Designing a Minibinder for a Cupin Domain

How can a small helical protein cover a patch of aromatic and aliphatic side chains while also satisfying the charges and backbone groups around it? This site on a cupin domain-containing protein from Actinomycetota poses that problem across several strands and their neighboring loops. Burying nonpolar surface is generally favorable, but polar groups taken out of water need new partners.

Target sequence: MEHLPAEDLRWEAAPRAHFTGRVWLASLGVMPDEAGLTALAVHFEPGARTGWHHHPEGQILYVVAGTGIVADRDGRRIVAGPGDVVRTPPGVVHWHGATPEGPMTHLSLTTGGPTEWTGEPVTDADYRGGEIPPR

Starting minibinder, 71 residues: MSKEELIEEAEEVFEEVAREGAFNPIQQGFFRFMLTGFIRQYREADEEEEEEYERALRSFIRAMREALARR

Modelled complex:
Amino acid sequence: MEHLPAEDLRWEAAPRAHFTGRVWLASLGVMPDEAGLTALAVHFEPGARTGWHHHPEGQILYVVAGTGIVADRDGRRIVAGPGDVVRTPPGVVHWHGATPEGPMTHLSLTTGGPTEWTGEPVTDADYRGGEIPPR
Amino acid sequence: MSKEELIEEAEEVFEEVAREGAFNPIQQGFFRFMLTGFIRQYREADEEEEEEYERALRSFIRAMREALARR
């Protein structure tokens, strides 16, 4: 058994290759054997977001604070508030992040291996999705 | 504003969030956990890292203030 005290949680700036704006990542752990479960804490500063990506076995996001945007290639767009859960299906290419006006903090749970990044950033046009309604 | 003053602000705002019930208990527990780790890291930051960590901590504070404003 391993214990991660709160004061030992370590945050790293997210790599620029896969994120736009300022994003912070902290690992809560990886279960390396049967489940391959990865748990992350993620903090998006205002306007920050992931690039286009998918997870082989899907992803669960729990919004801890702020307002999150999750969008896919088909134009589907979800605005999630604090306490909400968003599930992205296996293989569905999407992005997520904070609104232009405020930050967003979430937990991420994934399994089945590392994130598969397309290499494409989310442009300002894609980020705004035409007219962006208030959450 | 000094590093210690900003940390004190973050702690005071979290206490207000808790007192006002701006987060449900699950959100509060996770946010407390995340904030605790970041504050420890900010305290230990080198001078070259401080500006980046200060900006990030201000955005954590902003998330809390937005939760308070929704109440």

All structures and binding effects described here are predicted by computation, and none is measured in a laboratory. The binder meets the target through its second and third helices and the loop before helix 2. Edits always refer to the binder, and each mutant is made from, and compared with, the best design so far.

1. What happens when the starting design receives F23L+F38Y+E66R, in the loop, helix 2 and helix 3 respectively? Prediction: The mutant underperforms by a wide margin in silico and is dropped. Originally, binder F23 rests on target A65, binder F38 lies against target W11 and W24, and binder E66 grazes the target's E101 to P103 loop. The mutant cannot be placed reliably on the target, so its contacts are unknown, and no single edit can be blamed.

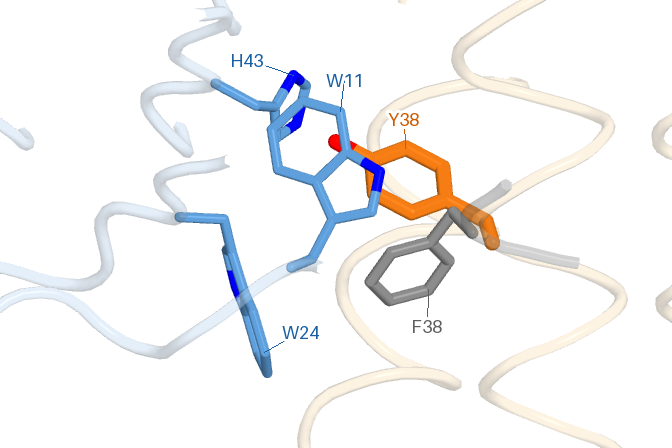
F38Y, overlaid on the earlier pose near target W11, W24 and H43, with the old side chain gray, the new one orange and target residues blue. Throughout, dashed lines are the polar contacts of just the one model drawn; the text goes by what most predictions agree on, which may be fewer bonds.

2. What does the loop edit F23A do? Prediction: Binding is expected to be far weaker, so F23 stays. Alanine loses the ring's contact with target A65 and finds no lasting replacement. Nearby, binder F30 gains target Y62 while binder Q27 loses target G83. The large side chain probably helps secure this edge of the interface.

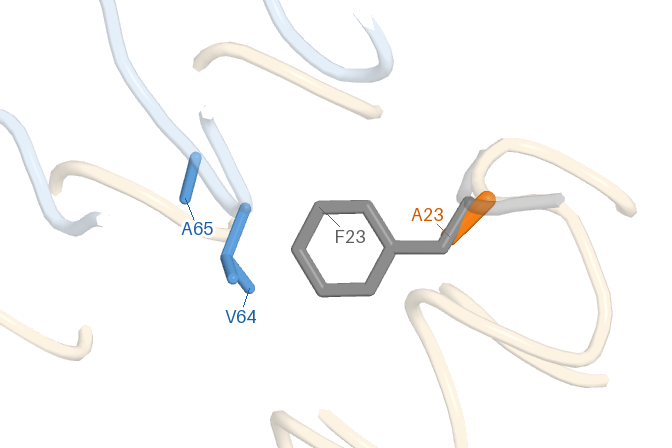
F23A beside target V64 and A65.

3. How does R70K, near the end of helix 3, compare? Prediction: Computed binding is about the same, and R70 is retained. Arginine hydrogen-bonds to target T67 and leans on target P82, whereas lysine only brushes T67. These contacts appear to add little, at least while the positive charge is preserved.

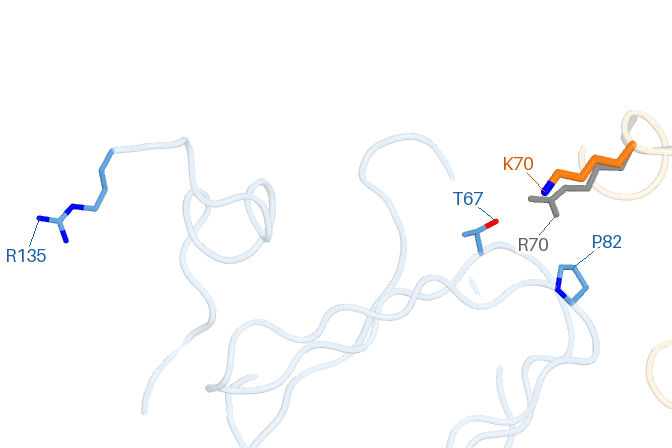
R70K with target T67, P82 and R135.

4. What follows from F38V in helix 2? Prediction: This mutant underperforms in silico and is set aside. Phenylalanine spans target W11 and W24, but valine scarcely reaches W11. Contacts also shift elsewhere: among other changes, binder Y53 gains a hydrogen bond to the target W11 backbone, and binder E44 loses its salt bridge to target R10. Poorer coverage of the tryptophans is a plausible cause.

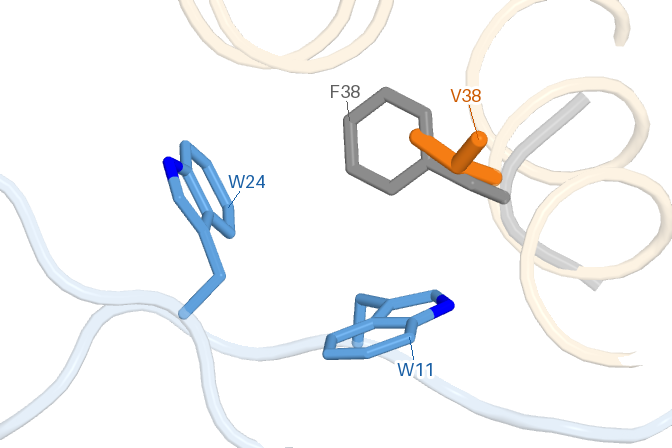
F38V next to target W11 and W24.

5. What is the effect of adding a hydroxyl in helix 2 with F33Y? Prediction: The mutant outperforms the starting design in silico, and Y33 is carried forward. Phenylalanine sits among target L4, A6, L9 and L28. Tyrosine keeps A6 and L9, gives up L28, meets P5 and hydrogen-bonds to the L4 backbone. It likely suits this spot by combining a nonpolar ring with a partner for the target's main chain.

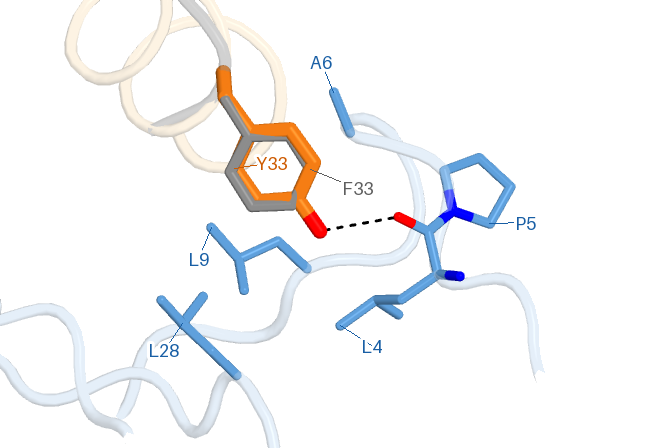
F33Y among target L4, P5, A6, L9 and L28.

6. How does the design respond to G37A, one helical turn further along? Prediction: Modelled binding is much weaker, and glycine remains. The backbone of binder G37 hydrogen-bonds to that of target A6. Alanine touches target L9 instead, while binder Y33 loses its hold on target L4 and P5, and binder T36 leaves target A6. Even a methyl group seems to prevent the close approach of the two chains.

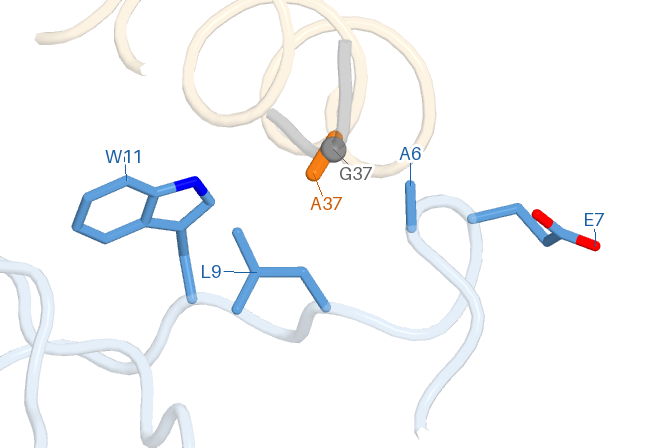
G37A with target A6, E7, L9 and W11.

7. What comes of M34I in the middle of helix 2? Prediction: The two designs perform alike in silico, so M34 stays. Methionine reaches target W11, A41, T105 and L107. Isoleucine contacts target L9 and W11 and preserves the hydrogen bond from its own backbone to W11. Binder F30 picks up target L28 and A41, perhaps compensating for the shorter reach.

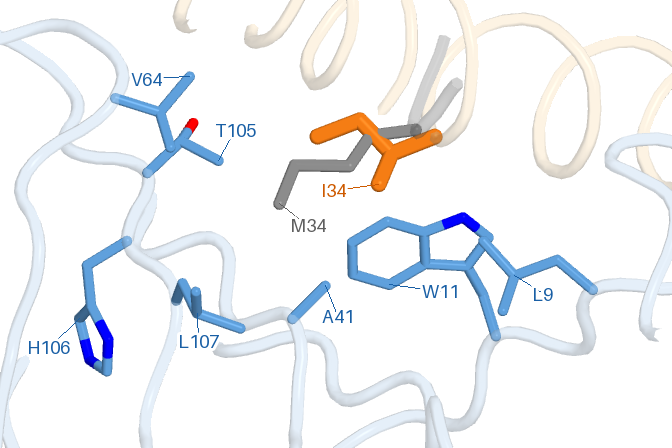
M34I amid target L9, W11, A41, T105 and L107.

8. How does I26V+E52D+F60Y, spanning helices 2 and 3, fare? Prediction: It underperforms heavily in silico and is discarded. Binder V26 still touches target Y62, and binder D52 keeps the glutamate's contacts while adding a salt bridge to target R22. Binder Y60 retains target H43 but loses W11, and binder Y33 slips off target P5. Reduced packing on W11 may matter, although the edits are not tested separately.

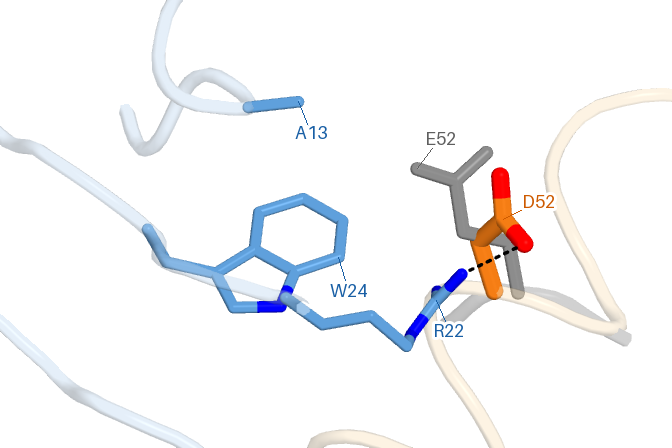
E52D near target A13, R22 and W24.

9. What does removing a charge from helix 3 with R62M do? Prediction: Computed binding is stronger, and M62 joins Y33 in the best design so far. Arginine hydrogen-bonds to the backbone of target E101 and lies against target P103. Methionine gives up that bond and contacts both P46 and P103 of the target. A flexible, nonpolar chain is probably a better match for these proline rings.

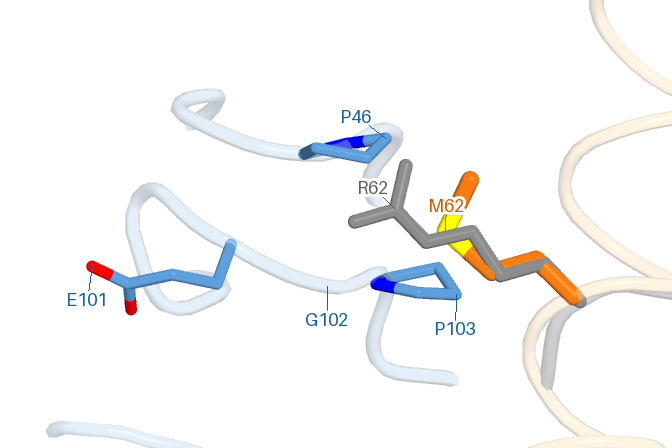
R62M beside target P46, E101, G102 and P103.

10. Does Y53W in helix 3 alter the picture? Prediction: Binding is essentially unchanged in silico, and Y53 is kept. Tyrosine rests on target W24, and the larger tryptophan reaches target W11 as well. The added contact brings no evident benefit.

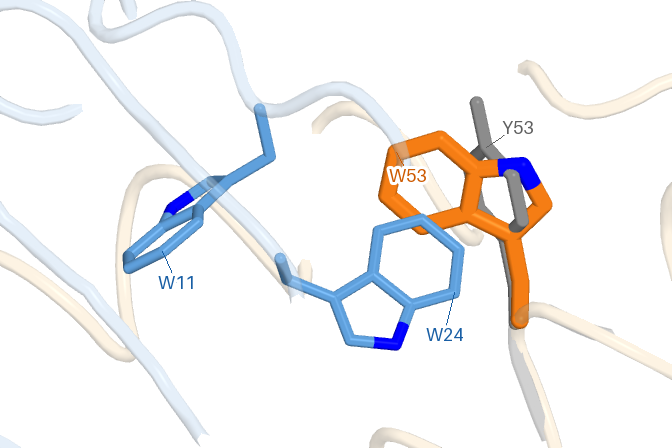
Y53W with target W11 and W24.

11. What results from M34Q+S59M+R70E, across both interface helices? Prediction: Modelled binding is far weaker, and none of the edits is kept. Beforehand, binder M34 fills the nonpolar patch beside target W11, while binder S59 and R70 hydrogen-bond to target H43 and T67, respectively. No dependable arrangement of the mutant complex emerges. Burying a polar amide, enlarging the serine or reversing the charge could each contribute.

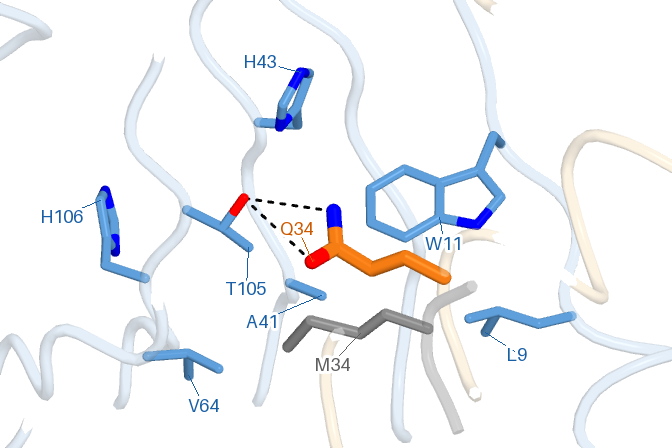
M34Q among target L9, W11, A41, H43 and T105.

12. How does Q41V, late in helix 2, perform? Prediction: It roughly ties the best design so far in silico, so Q41 remains. Glutamine lies along target R10 and W11 and hydrogen-bonds to the W11 backbone. Valine makes only glancing contact with target L9 and W11, which suggests that this hydrogen bond is dispensable.

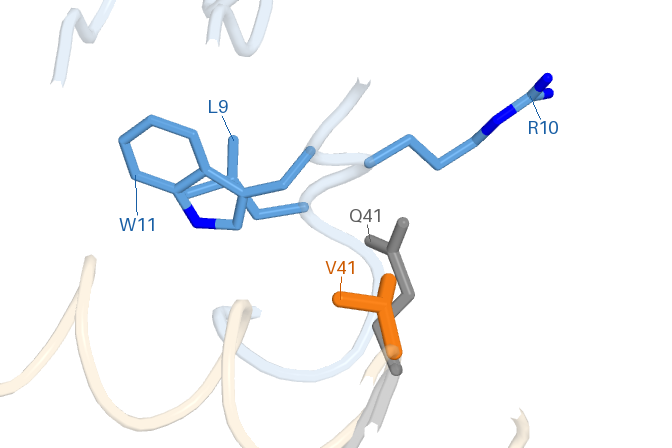
Q41V near target L9, R10 and W11.

13. What about R55K in helix 3? Prediction: Expected binding hardly moves, and the edit is not adopted. Arginine forms a salt bridge with target E45 but also sits close to the like charge of target R22. Lysine still touches R22 and loses both charge interactions, so the lost attraction and the relieved repulsion may cancel.

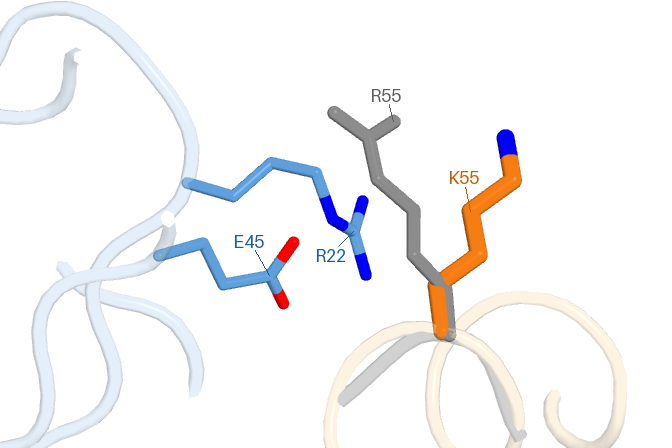
R55K with target R22 and E45.

14. Back in helix 2, what does Q41L give? Prediction: The mutant underperforms in silico, and glutamine stays. Leucine contacts target W11 but loses target R10 and the bond to the W11 backbone. Elsewhere, binder T36 gains target E7 and binder R70 loses target P82. Since valine gives up the same hydrogen bond without penalty, leucine's shape may be responsible, but the contacts do not settle this.

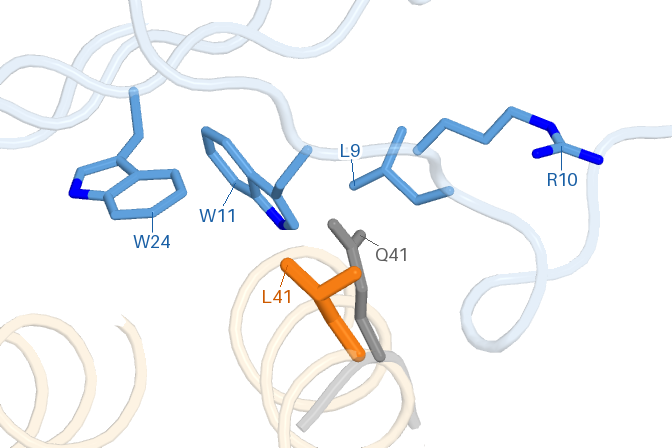
Q41L beside target L9, R10, W11 and W24.

15. Where does E44D+E52M+S59R, in helices 2 and 3, leave the design? Prediction: Computed binding is much weaker, and the mutant is rejected. Before the edits, binder E44 skims target R10, binder E52 pairs with target R22 and touches W24, and binder S59 hydrogen-bonds to target H43. The mutant's position on the target is too uncertain for contacts to be read. A lost salt bridge or crowding by arginine is possible, but neither is isolated.

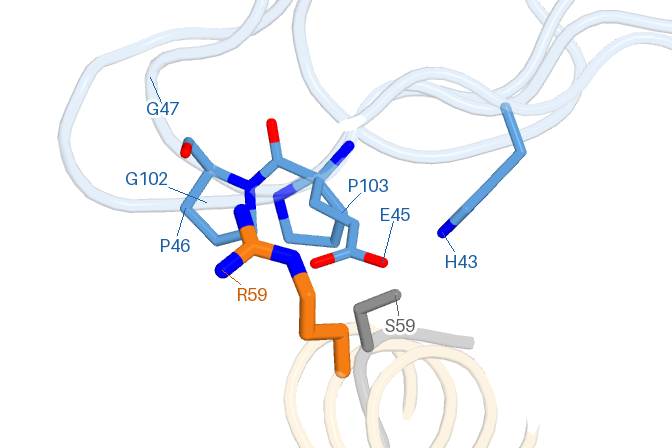
S59R, overlaid on the earlier pose near target H43, E45, P46 and P103.

16. How does F31D+Q41E+E66D, in the same two helices, turn out? Prediction: It underperforms severely in silico and goes no further. In the best design so far, binder F31 covers target V64 and A65, binder Q41 bonds to the target W11 backbone, and binder E66 makes only faint contacts. The mutant has no trustworthy bound structure. A carboxylate facing the nonpolar V64 and A65 is a reasonable suspect, though the other edits may share the blame.

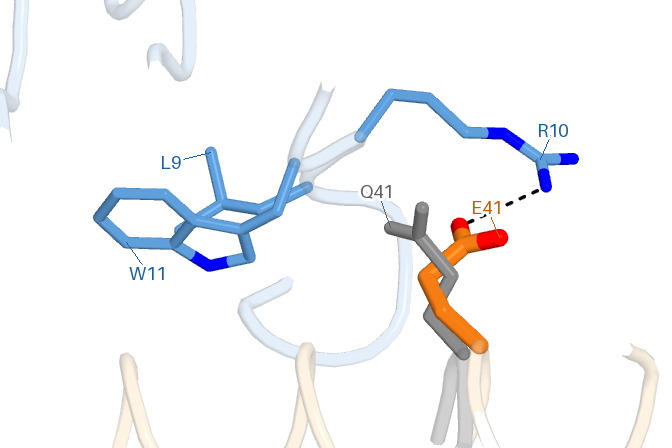
Q41E with target L9, R10 and W11.

17. What happens with F30I+M34L+R55S, again in helices 2 and 3? Prediction: The mutant outperforms the best design so far in silico, and all three edits are carried forward. Binder I30 keeps target V64 and L107 and adds Y62, which binder I26 releases. Binder L34 holds target W11 and A41 but no longer reaches T105 or L107. Binder S55 still touches target R22, now without a like charge, and a hydrogen bond replaces the salt bridge to target E45. Nearby, the binder A56 backbone also bonds to target E45 and binder S59 settles against target H43, although binder E52 loses its salt bridge to target R22. Nonpolar repacking and a closer fit of helix 3 may both help, but no edit can be credited alone.

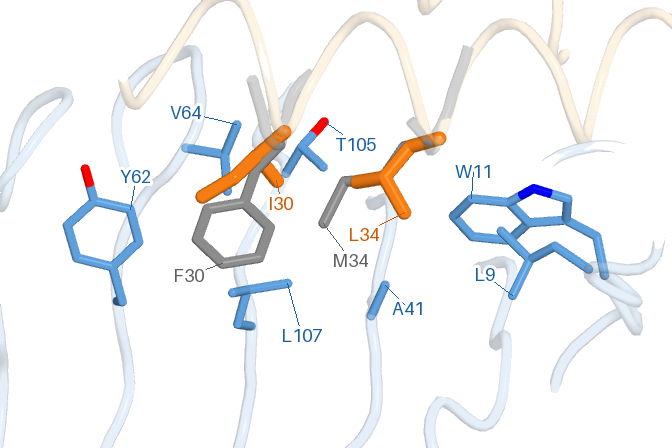
M34L and F30I among target W11, A41, Y62, V64, T105 and L107.

18. What is the effect of N24S+Y42F+Y53Q, in the loop, helix 2 and helix 3? Prediction: Modelled binding is about level, and the edits are left out. Binder positions 24 and 42 have no persistent target contact before or after, and binder Q53 rests on target W24 as tyrosine does. Binder S59 loses its packing against target H43, and binder R70 its hydrogen bond to target T67, at no apparent net cost.

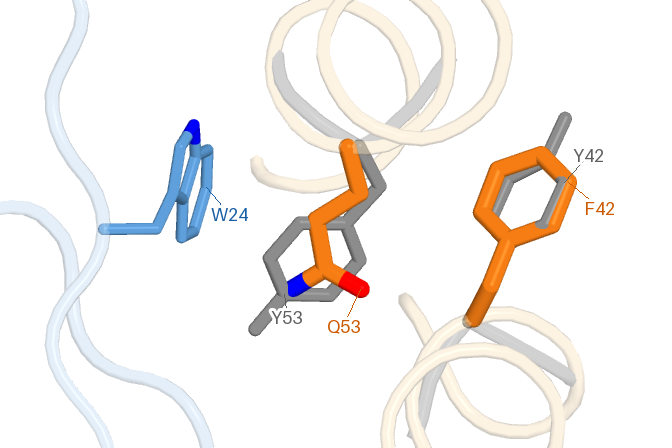
Y53Q and Y42F, shown with target W24.

The best design overall is mutant 17, which carries F30I+F33Y+M34L+R55S+R62M relative to the start. Its predicted binding is far stronger than the starting design's, and its interface is modelled with confidence.

Final sequence: MSKEELIEEAEEVFEEVAREGAFNPIQQGIFRYLLTGFIRQYREADEEEEEEYESALRSFIMAMREALARR

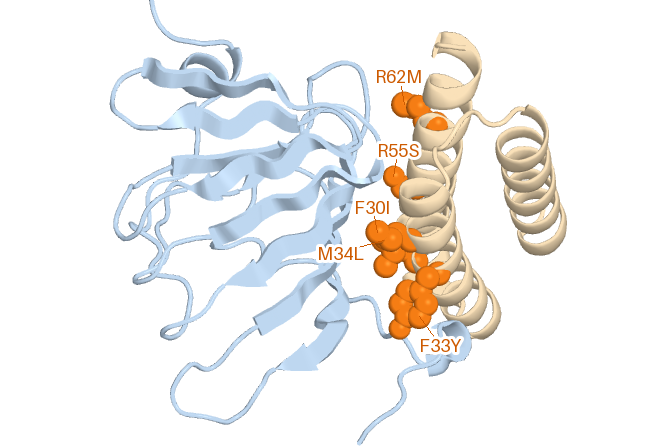
The final complex, with the target pale blue, the binder pale orange and the side chains that differ from the start as orange spheres.

What does this target want from a binder? The predictions favor a broad nonpolar face. Binder F23, I30 and F31 together cover target Y62, V64, A65 and L107, while binder L34, F38 and F60 gather around target W11. Large side chains are favored at binder positions 23 and 38, whereas position 34 accommodates methionine, isoleucine or leucine.

Around that face, the predictions favor binder Y33 for its bond to the target backbone, G37 for close approach, and a nonpolar M62 against the target's prolines. Small polar serines at binder positions 55 and 59 fit beside target E45 and H43, though the evidence for them comes from combined edits. Binder positions 53 and 70 tolerate some change, and position 41 accepts valine better than leucine.

The predictions argue against trimming binder F23 or F38 and against adding bulk at G37. Less certainly, they also discourage charged or polar side chains at binder positions 31 and 34 and large ones at position 59.